Designing a nanobody against an AlpA family transcriptional regulator

The starting design is a 120-residue nanobody that sets all three of its CDR loops against a bacterial AlpA family transcriptional regulator. Every structure and outcome here is a computed view of that interface, not a laboratory measurement.

Target: MARTLHFNQSNPIPGTGFLRLAQIVGDVKQEIPPLLPISKTAWYNGVKSGIYPKPIQLNPRTTVYKVEDIKALIERLSSQQA

Starting design: QVQLQESGGGLVQAGGSLRLSCAASGSLSLILSMGWYRQAPGKQRELVAAIGIFGGIFYANSVKGRFTISRDNAANTVYLQMNSLKPEDTAVYYCNVQDISRRSLLVEYWGQGTQVTVSS

Modelled complex:
Amino acid sequence: MARTLHFNQSNPIPGTGFLRLAQIVGDVKQEIPPLLPISKTAWYNGVKSGIYPKPIQLNPRTTVYKVEDIKALIERLSSQQA
Amino acid sequence: QVQLQESGGGLVQAGGSLRLSCAASGSLSLILSMGWYRQAPGKQRELVAAIGIFGGIFYANSVKGRFTISRDNAANTVYLQMNSLKPEDTAVYYCNVQDISRRSLLVEYWGQGTQVTVSS
């Protein structure tokens, strides 16, 4: 059985204003490439120390990060490479 | 409007090489990751390789050591160097781009696909 993929940008996956951890550090099983190639432990340590943004707890099982905060992090890290 | 222009596919004999390119243009804001998926007839789409804005790389086990992904951030272009090609690599290869929009939303874009055919 063949599956047809979507072939054009008129059908993108809808965006959200939140990211989950897997969307930051990647997840092979979910086929999510890493934004930042670090471990979950390194990420949590960075949150604790304040170098990475704090999460938002939407409910007891759902922890997310604001896309705005991740964008600001990326901009900061990119400027440090000058 | 975002457009993904894929190139580099074609027909090659087993053991040969191809280099895929995907250039992203249009109303992109901050490209977080770029990558390649493939789909062979009768099979599910699978992730082949992806590279993040800071150089984090993923390869599927089936292509490790044979494929190399790279990214030119200034040109918004991702490349896939495919060496030691096998008939099992025959598939349509799709470019994938994840971007943070100006409205701070994570948005994903897909290319139209390019055919790679590896003959024995």

Residues are numbered sequentially along each chain, not by an antibody scheme. In CDR1, L30 and L32 rest on target I74 and L35, respectively. In CDR2, F54 lies against target L36, I74 and L77, while A50 meets target P33 and F58 meets target V28. CDR3 places I100 and S104 on helical target residues V67, E68 and K71, and its L106 touches target L19 and forms a backbone hydrogen bond with target T16. The framework reaches target L5, F7 and E31.

Each design makes changes to the reference, meaning the best binder so far.

Design 1. G56I with F58Y is a predicted gain for binding. In CDR2, glycine only grazes target P34 and P37, whereas isoleucine packs against both and against target L36. The pose shifts, the ring at binder position 58 moves from target V28 to P33, and binder V107 loses its packing on target P12. Better coverage of a nonpolar loop plausibly helps, though neither change is tested alone. Both are carried forward.

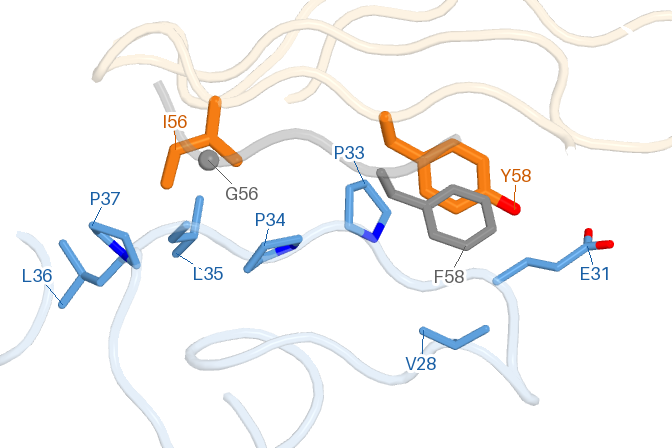
G56I and F58Y near target V28, P33, P34, L36 and P37, with old side chains gray, new ones orange and target residues blue. Only one of the repeated predictions is pictured each time, with dashes for its possible hydrogen bonds; the text goes by what most predictions agree on, which may be fewer bonds.

Design 2. F54H on the binder sends predicted binding far below the reference. The CDR2 phenylalanine lies against target L36, I74 and Q81, but with histidine no reliable pose emerges. A smaller, more polar ring probably suits this largely hydrophobic patch poorly. F54 stays.

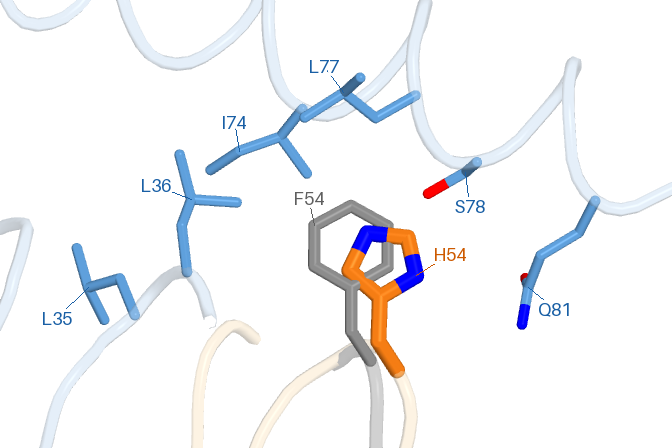
F54H beside target L36, I74, L77 and Q81.

Design 3. Applied to this binder, G52A is predicted to be beneficial for binding the target. The CDR2 glycine has no consistent contact, and alanine just brushes target P34 and L35. Binder L47 gains a backbone hydrogen bond to target E31, while binder L30 and S101 lose their packing on target I74 and hydrogen bond to target K71, respectively. The methyl group may fill a small gap or stiffen the loop. A52 joins the reference.

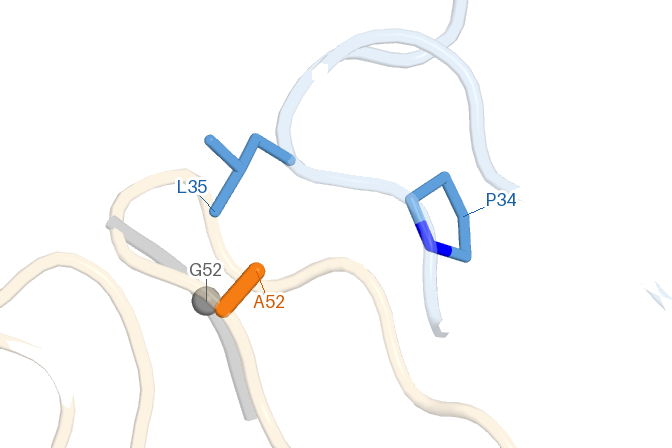
G52A beside target P34 and L35.

Design 4. The combination of L32Y, Y58N, L106W and V107L is a large predicted loss for binding. In the reference, L32 rests on target L35, Y58 on target P33 and L106 on target L19, while V107 makes only glancing contact. The new design cannot be placed with confidence. Crowding by larger rings or removal of the tyrosine could be responsible, and none of the changes is kept.

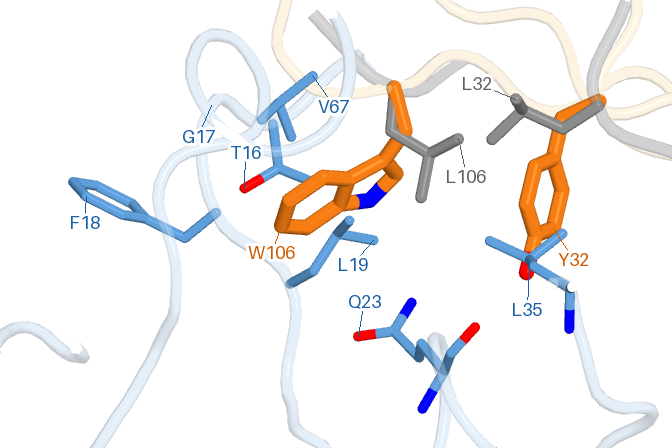
L106W and L32Y, laid onto the earlier design's pose, near target T16, L19, L35 and V67.

Design 5. With I56T, I57T, S101D and V107L on the binder, predicted binding is down against the reference. In CDR2, T56 gives up isoleucine's packing on target L36 and P37, and position 57 remains out of contact. In CDR3, D101 skims target K71 as serine does, and L107 settles on target P12. Lost nonpolar coverage at position 56 is a plausible cause, although binder L47 also loses its bond to target E31. The reference stands.

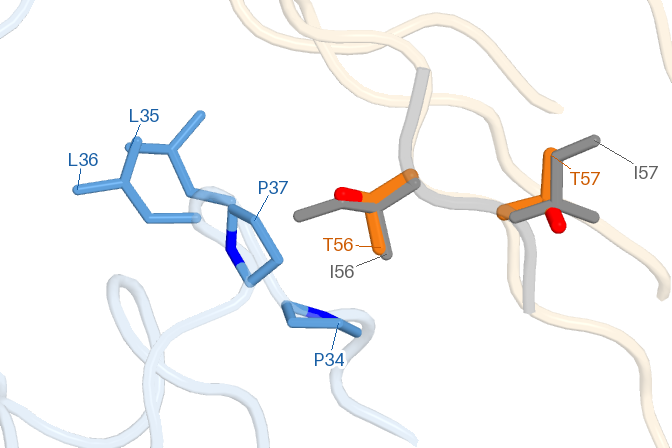
I56T and I57T near target P34, L36 and P37.

Design 6. Applied together, S33Q and L105R are predicted to be roughly neutral for binding. In CDR1, glutamine reaches target P33, where serine has no stable contact. In CDR3, arginine lies on target T16 and G17 instead of G15 and T16. Binder L30 and F54 gain packing while L47 loses its hold on target E31, so the effects may cancel. Neither change is adopted.

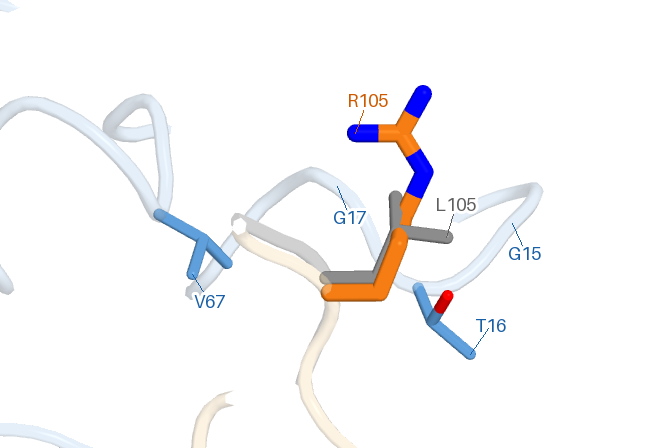
L105R beside target G15, T16 and G17.

Design 7. S33Q with S101D is a computed gain for binding. Binder Q33 again adds packing on target P33. Binder D101, like the serine, only brushes target K71, but its negative charge may complement the lysine. The gain comes despite lost hydrogen bonds from binder L47 and E108 to target E31 and I13. Neither change can take sole credit, and both enter the reference.

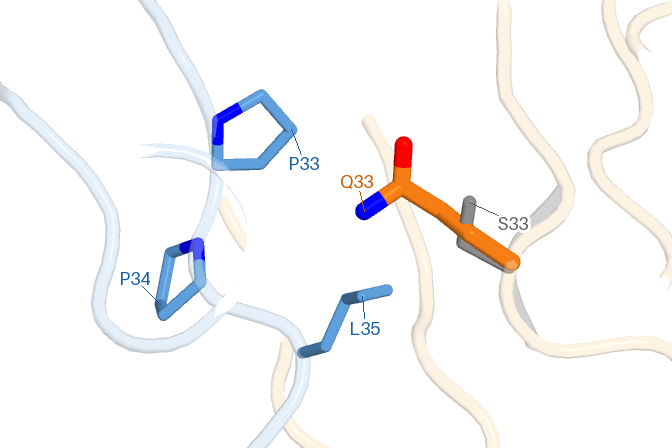
S33Q beside target P33, P34 and L35.

Design 8. L106T on the binder takes predicted binding sharply down from the reference. The CDR3 leucine packs against target T16 and L19 and pairs its backbone with that of T16. Threonine keeps only the L19 contact, and the pose shifts. Its short, polar side chain probably seats the loop less well. L106 stays.

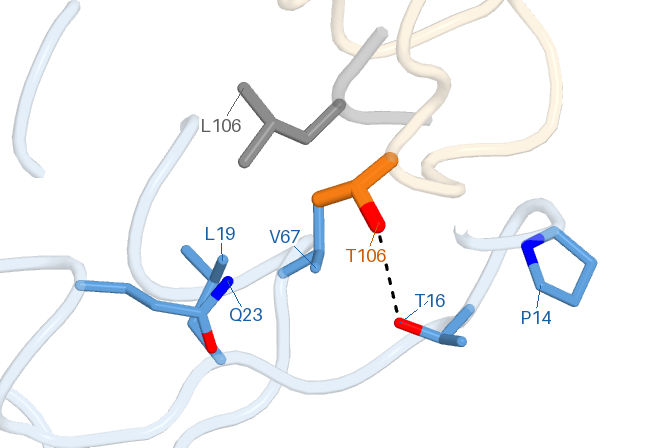
L106T near target T16, L19 and V67.

Design 9. Applied to this binder, R103S and L105R are predicted to be detrimental to binding. In CDR3, position 103 has no lasting contact before or after, and R105 covers target G15 and T16 as leucine does. The pose shifts, but the contacts do not explain the decline. The reference is unchanged.

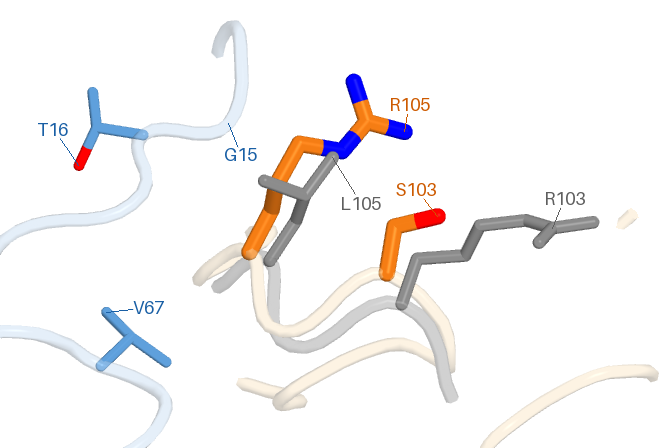
L105R and R103S near target G15, T16 and V67, with the old binder laid onto the new pose.

Design 10. L32Y with R103Q is a predicted loss for binding. The CDR1 tyrosine keeps leucine's contact with target L35, adds target L19 and I74, and hydrogen bonds to the backbone of target Q23. Binder position 103 remains out of contact. However, the pose shifts and binder L106 loses its packing on target L19, suggesting that the ring competes for that surface. Both changes are dropped.

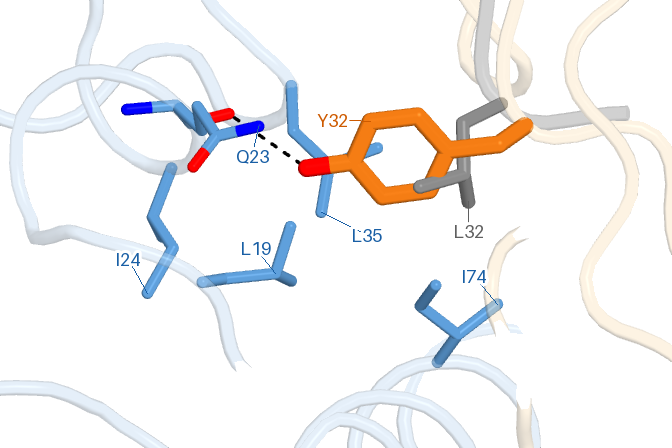
L32Y among target L19, Q23, L35 and I74.

Design 11. With A52L, I53L, I100T and S104D on the binder, predicted binding falls far below the reference. Beforehand, A52 sits on target L35, I53 skims target L35 and I74, I100 covers target V67 and K71, and S104 meets target E68. Afterward there is no dependable pose. Crowding at 52, lost nonpolar surface at 100 and repulsion between D104 and target E68 are all possible causes. The set is discarded.

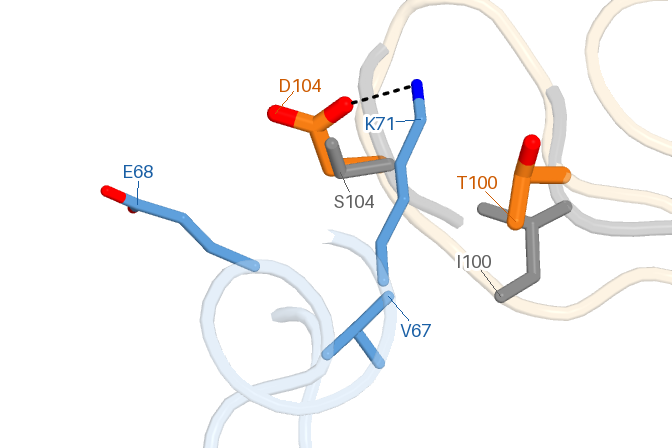
S104D and I100T beside target V67, E68 and K71.

Design 12. Applied together, I56P, Y58F, V107I and E108D are predicted to be detrimental to binding. In CDR2, P56 adds packing on target P34, and F58 extends from target P33 to E31 and P34. The two CDR3 residues touch the target only lightly. These contacts leave the decline unexplained, though proline may strain the backbone. The reference holds.

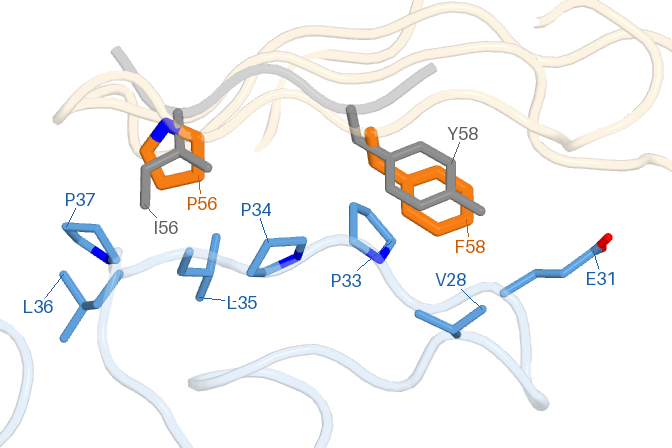
I56P and Y58F near target E31, P33, P34, L36 and P37.

Design 13. The set Q33L, Y58H, R103S and L105R is a modelled loss for binding. Binder L33 and H58 both retain target P33, adding target L35 and P34, respectively. Binder R105 keeps target T16 but loses G15, and position 103 still makes no stable contact. The pose shifts, no single cause stands out, and nothing is carried forward.

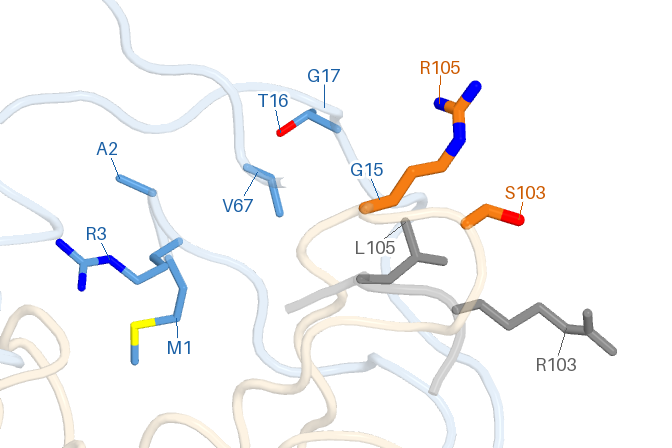
L105R and R103S near target G15, T16, G17 and V67.

Design 14. L106S and Y109F on the binder bring predicted binding steeply down from the reference. In CDR3, S106 preserves the backbone bond to target T16 but loses the packing on target T16 and L19, while F109 newly reaches target P12. Read alongside design 8, this suggests that leucine's nonpolar bulk matters and the hydrogen bond alone is insufficient. Neither change is kept.

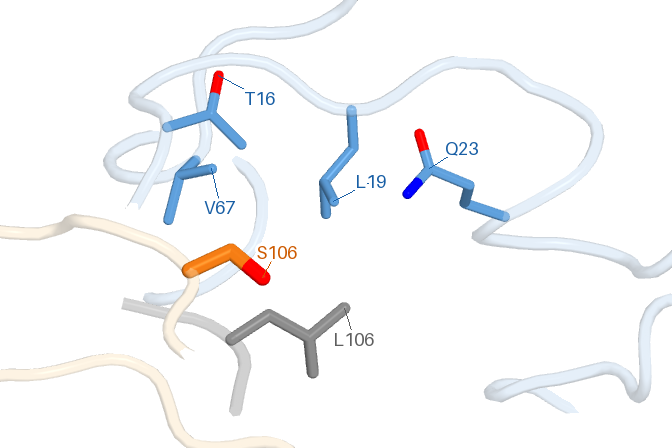
L106S near target T16, L19 and V67.

Design 15. Applied to this binder, Y58E and D101Y are predicted to be highly detrimental to binding. In the reference, Y58 rests on target P33 and D101 grazes target K71, but the new design has no trustworthy pose. Glutamate replaces a ring with negative charge near target E31, and tyrosine replaces a charge with bulk near the lysine. Either could be costly, and both are rejected.

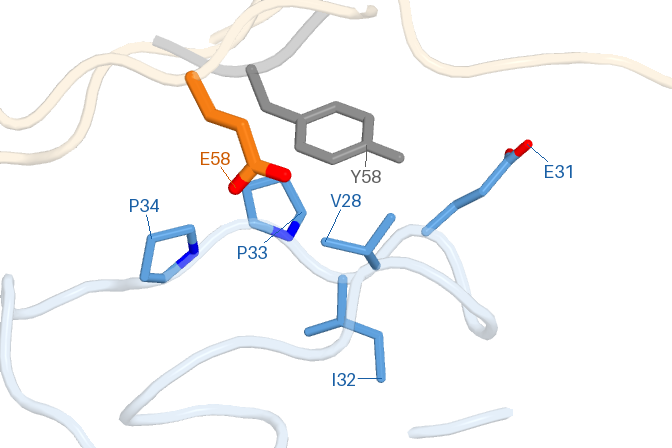
Y58E near target E31, P33 and P34.

Design 16. The combination of L32I, I57T, Q98L and L105R is a predicted gain for binding. Binder I32 keeps the contact with target L35, which L98 in CDR3 now brushes too. Binder T57 stays out of contact, and R105 trades leucine's packing for light contact with target G15, T16 and V67. Elsewhere, binder I56 and Y58 gain packing on target P34 and E31, and D101 gains a backbone hydrogen bond to target K71. The benefit may lie in how the loops settle together. All four changes are kept.

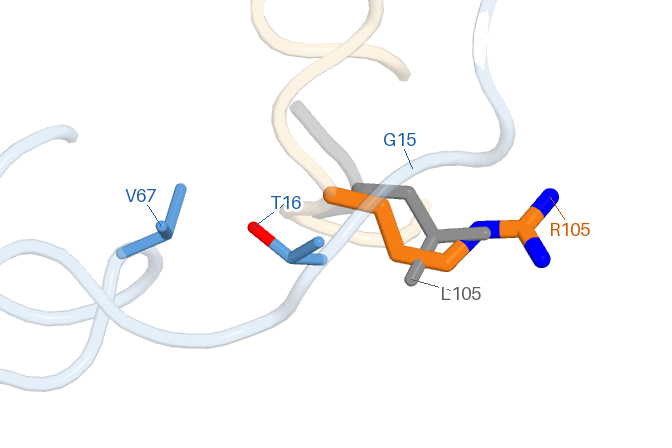
L105R near target G15, T16 and V67, with the old binder laid onto the new pose.

Design 16 is the best overall, with a confidently modelled interface and far better predicted binding than the start. It carries L32I, S33Q, G52A, G56I, I57T, F58Y, Q98L, S101D and L105R.

Final design: QVQLQESGGGLVQAGGSLRLSCAASGSLSLIIQMGWYRQAPGKQRELVAAIAIFGITYYANSVKGRFTISRDNAANTVYLQMNSLKPEDTAVYYCNVLDIDRRSRLVEYWGQGTQVTVSS

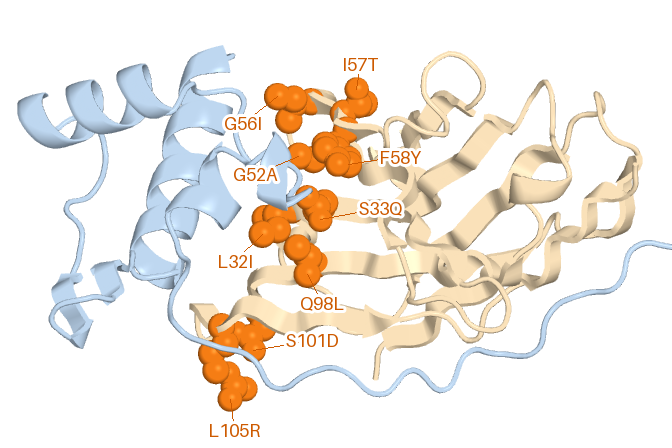
The final complex, with the target pale blue, the binder pale orange and side chains that differ from the start as orange spheres.

The predictions favor a binder that covers the target's P33 to P37 loop with closely fitting, mostly nonpolar surface: an aliphatic residue at 32, glutamine at 33, a small alanine at 52, isoleucine at 56 and tyrosine at 58. Of these, only alanine is tested alone. The clearest anchors are phenylalanine at 54, against target L36, I74 and L77, and leucine at 106, against target L19 with its backbone bonded to target T16. Binder I100, D101 and S104 complete the interface on target V67, E68 and K71.

The predictions argue against smaller polar residues at binder positions 54 and 106. More tentatively, since the changes come in groups, they disfavor tyrosine at 32, bulk at 52, threonine or proline at 56, and acidic side chains facing target E31 or E68. Added contacts do not by themselves improve predicted binding, so preserving the anchors comes first.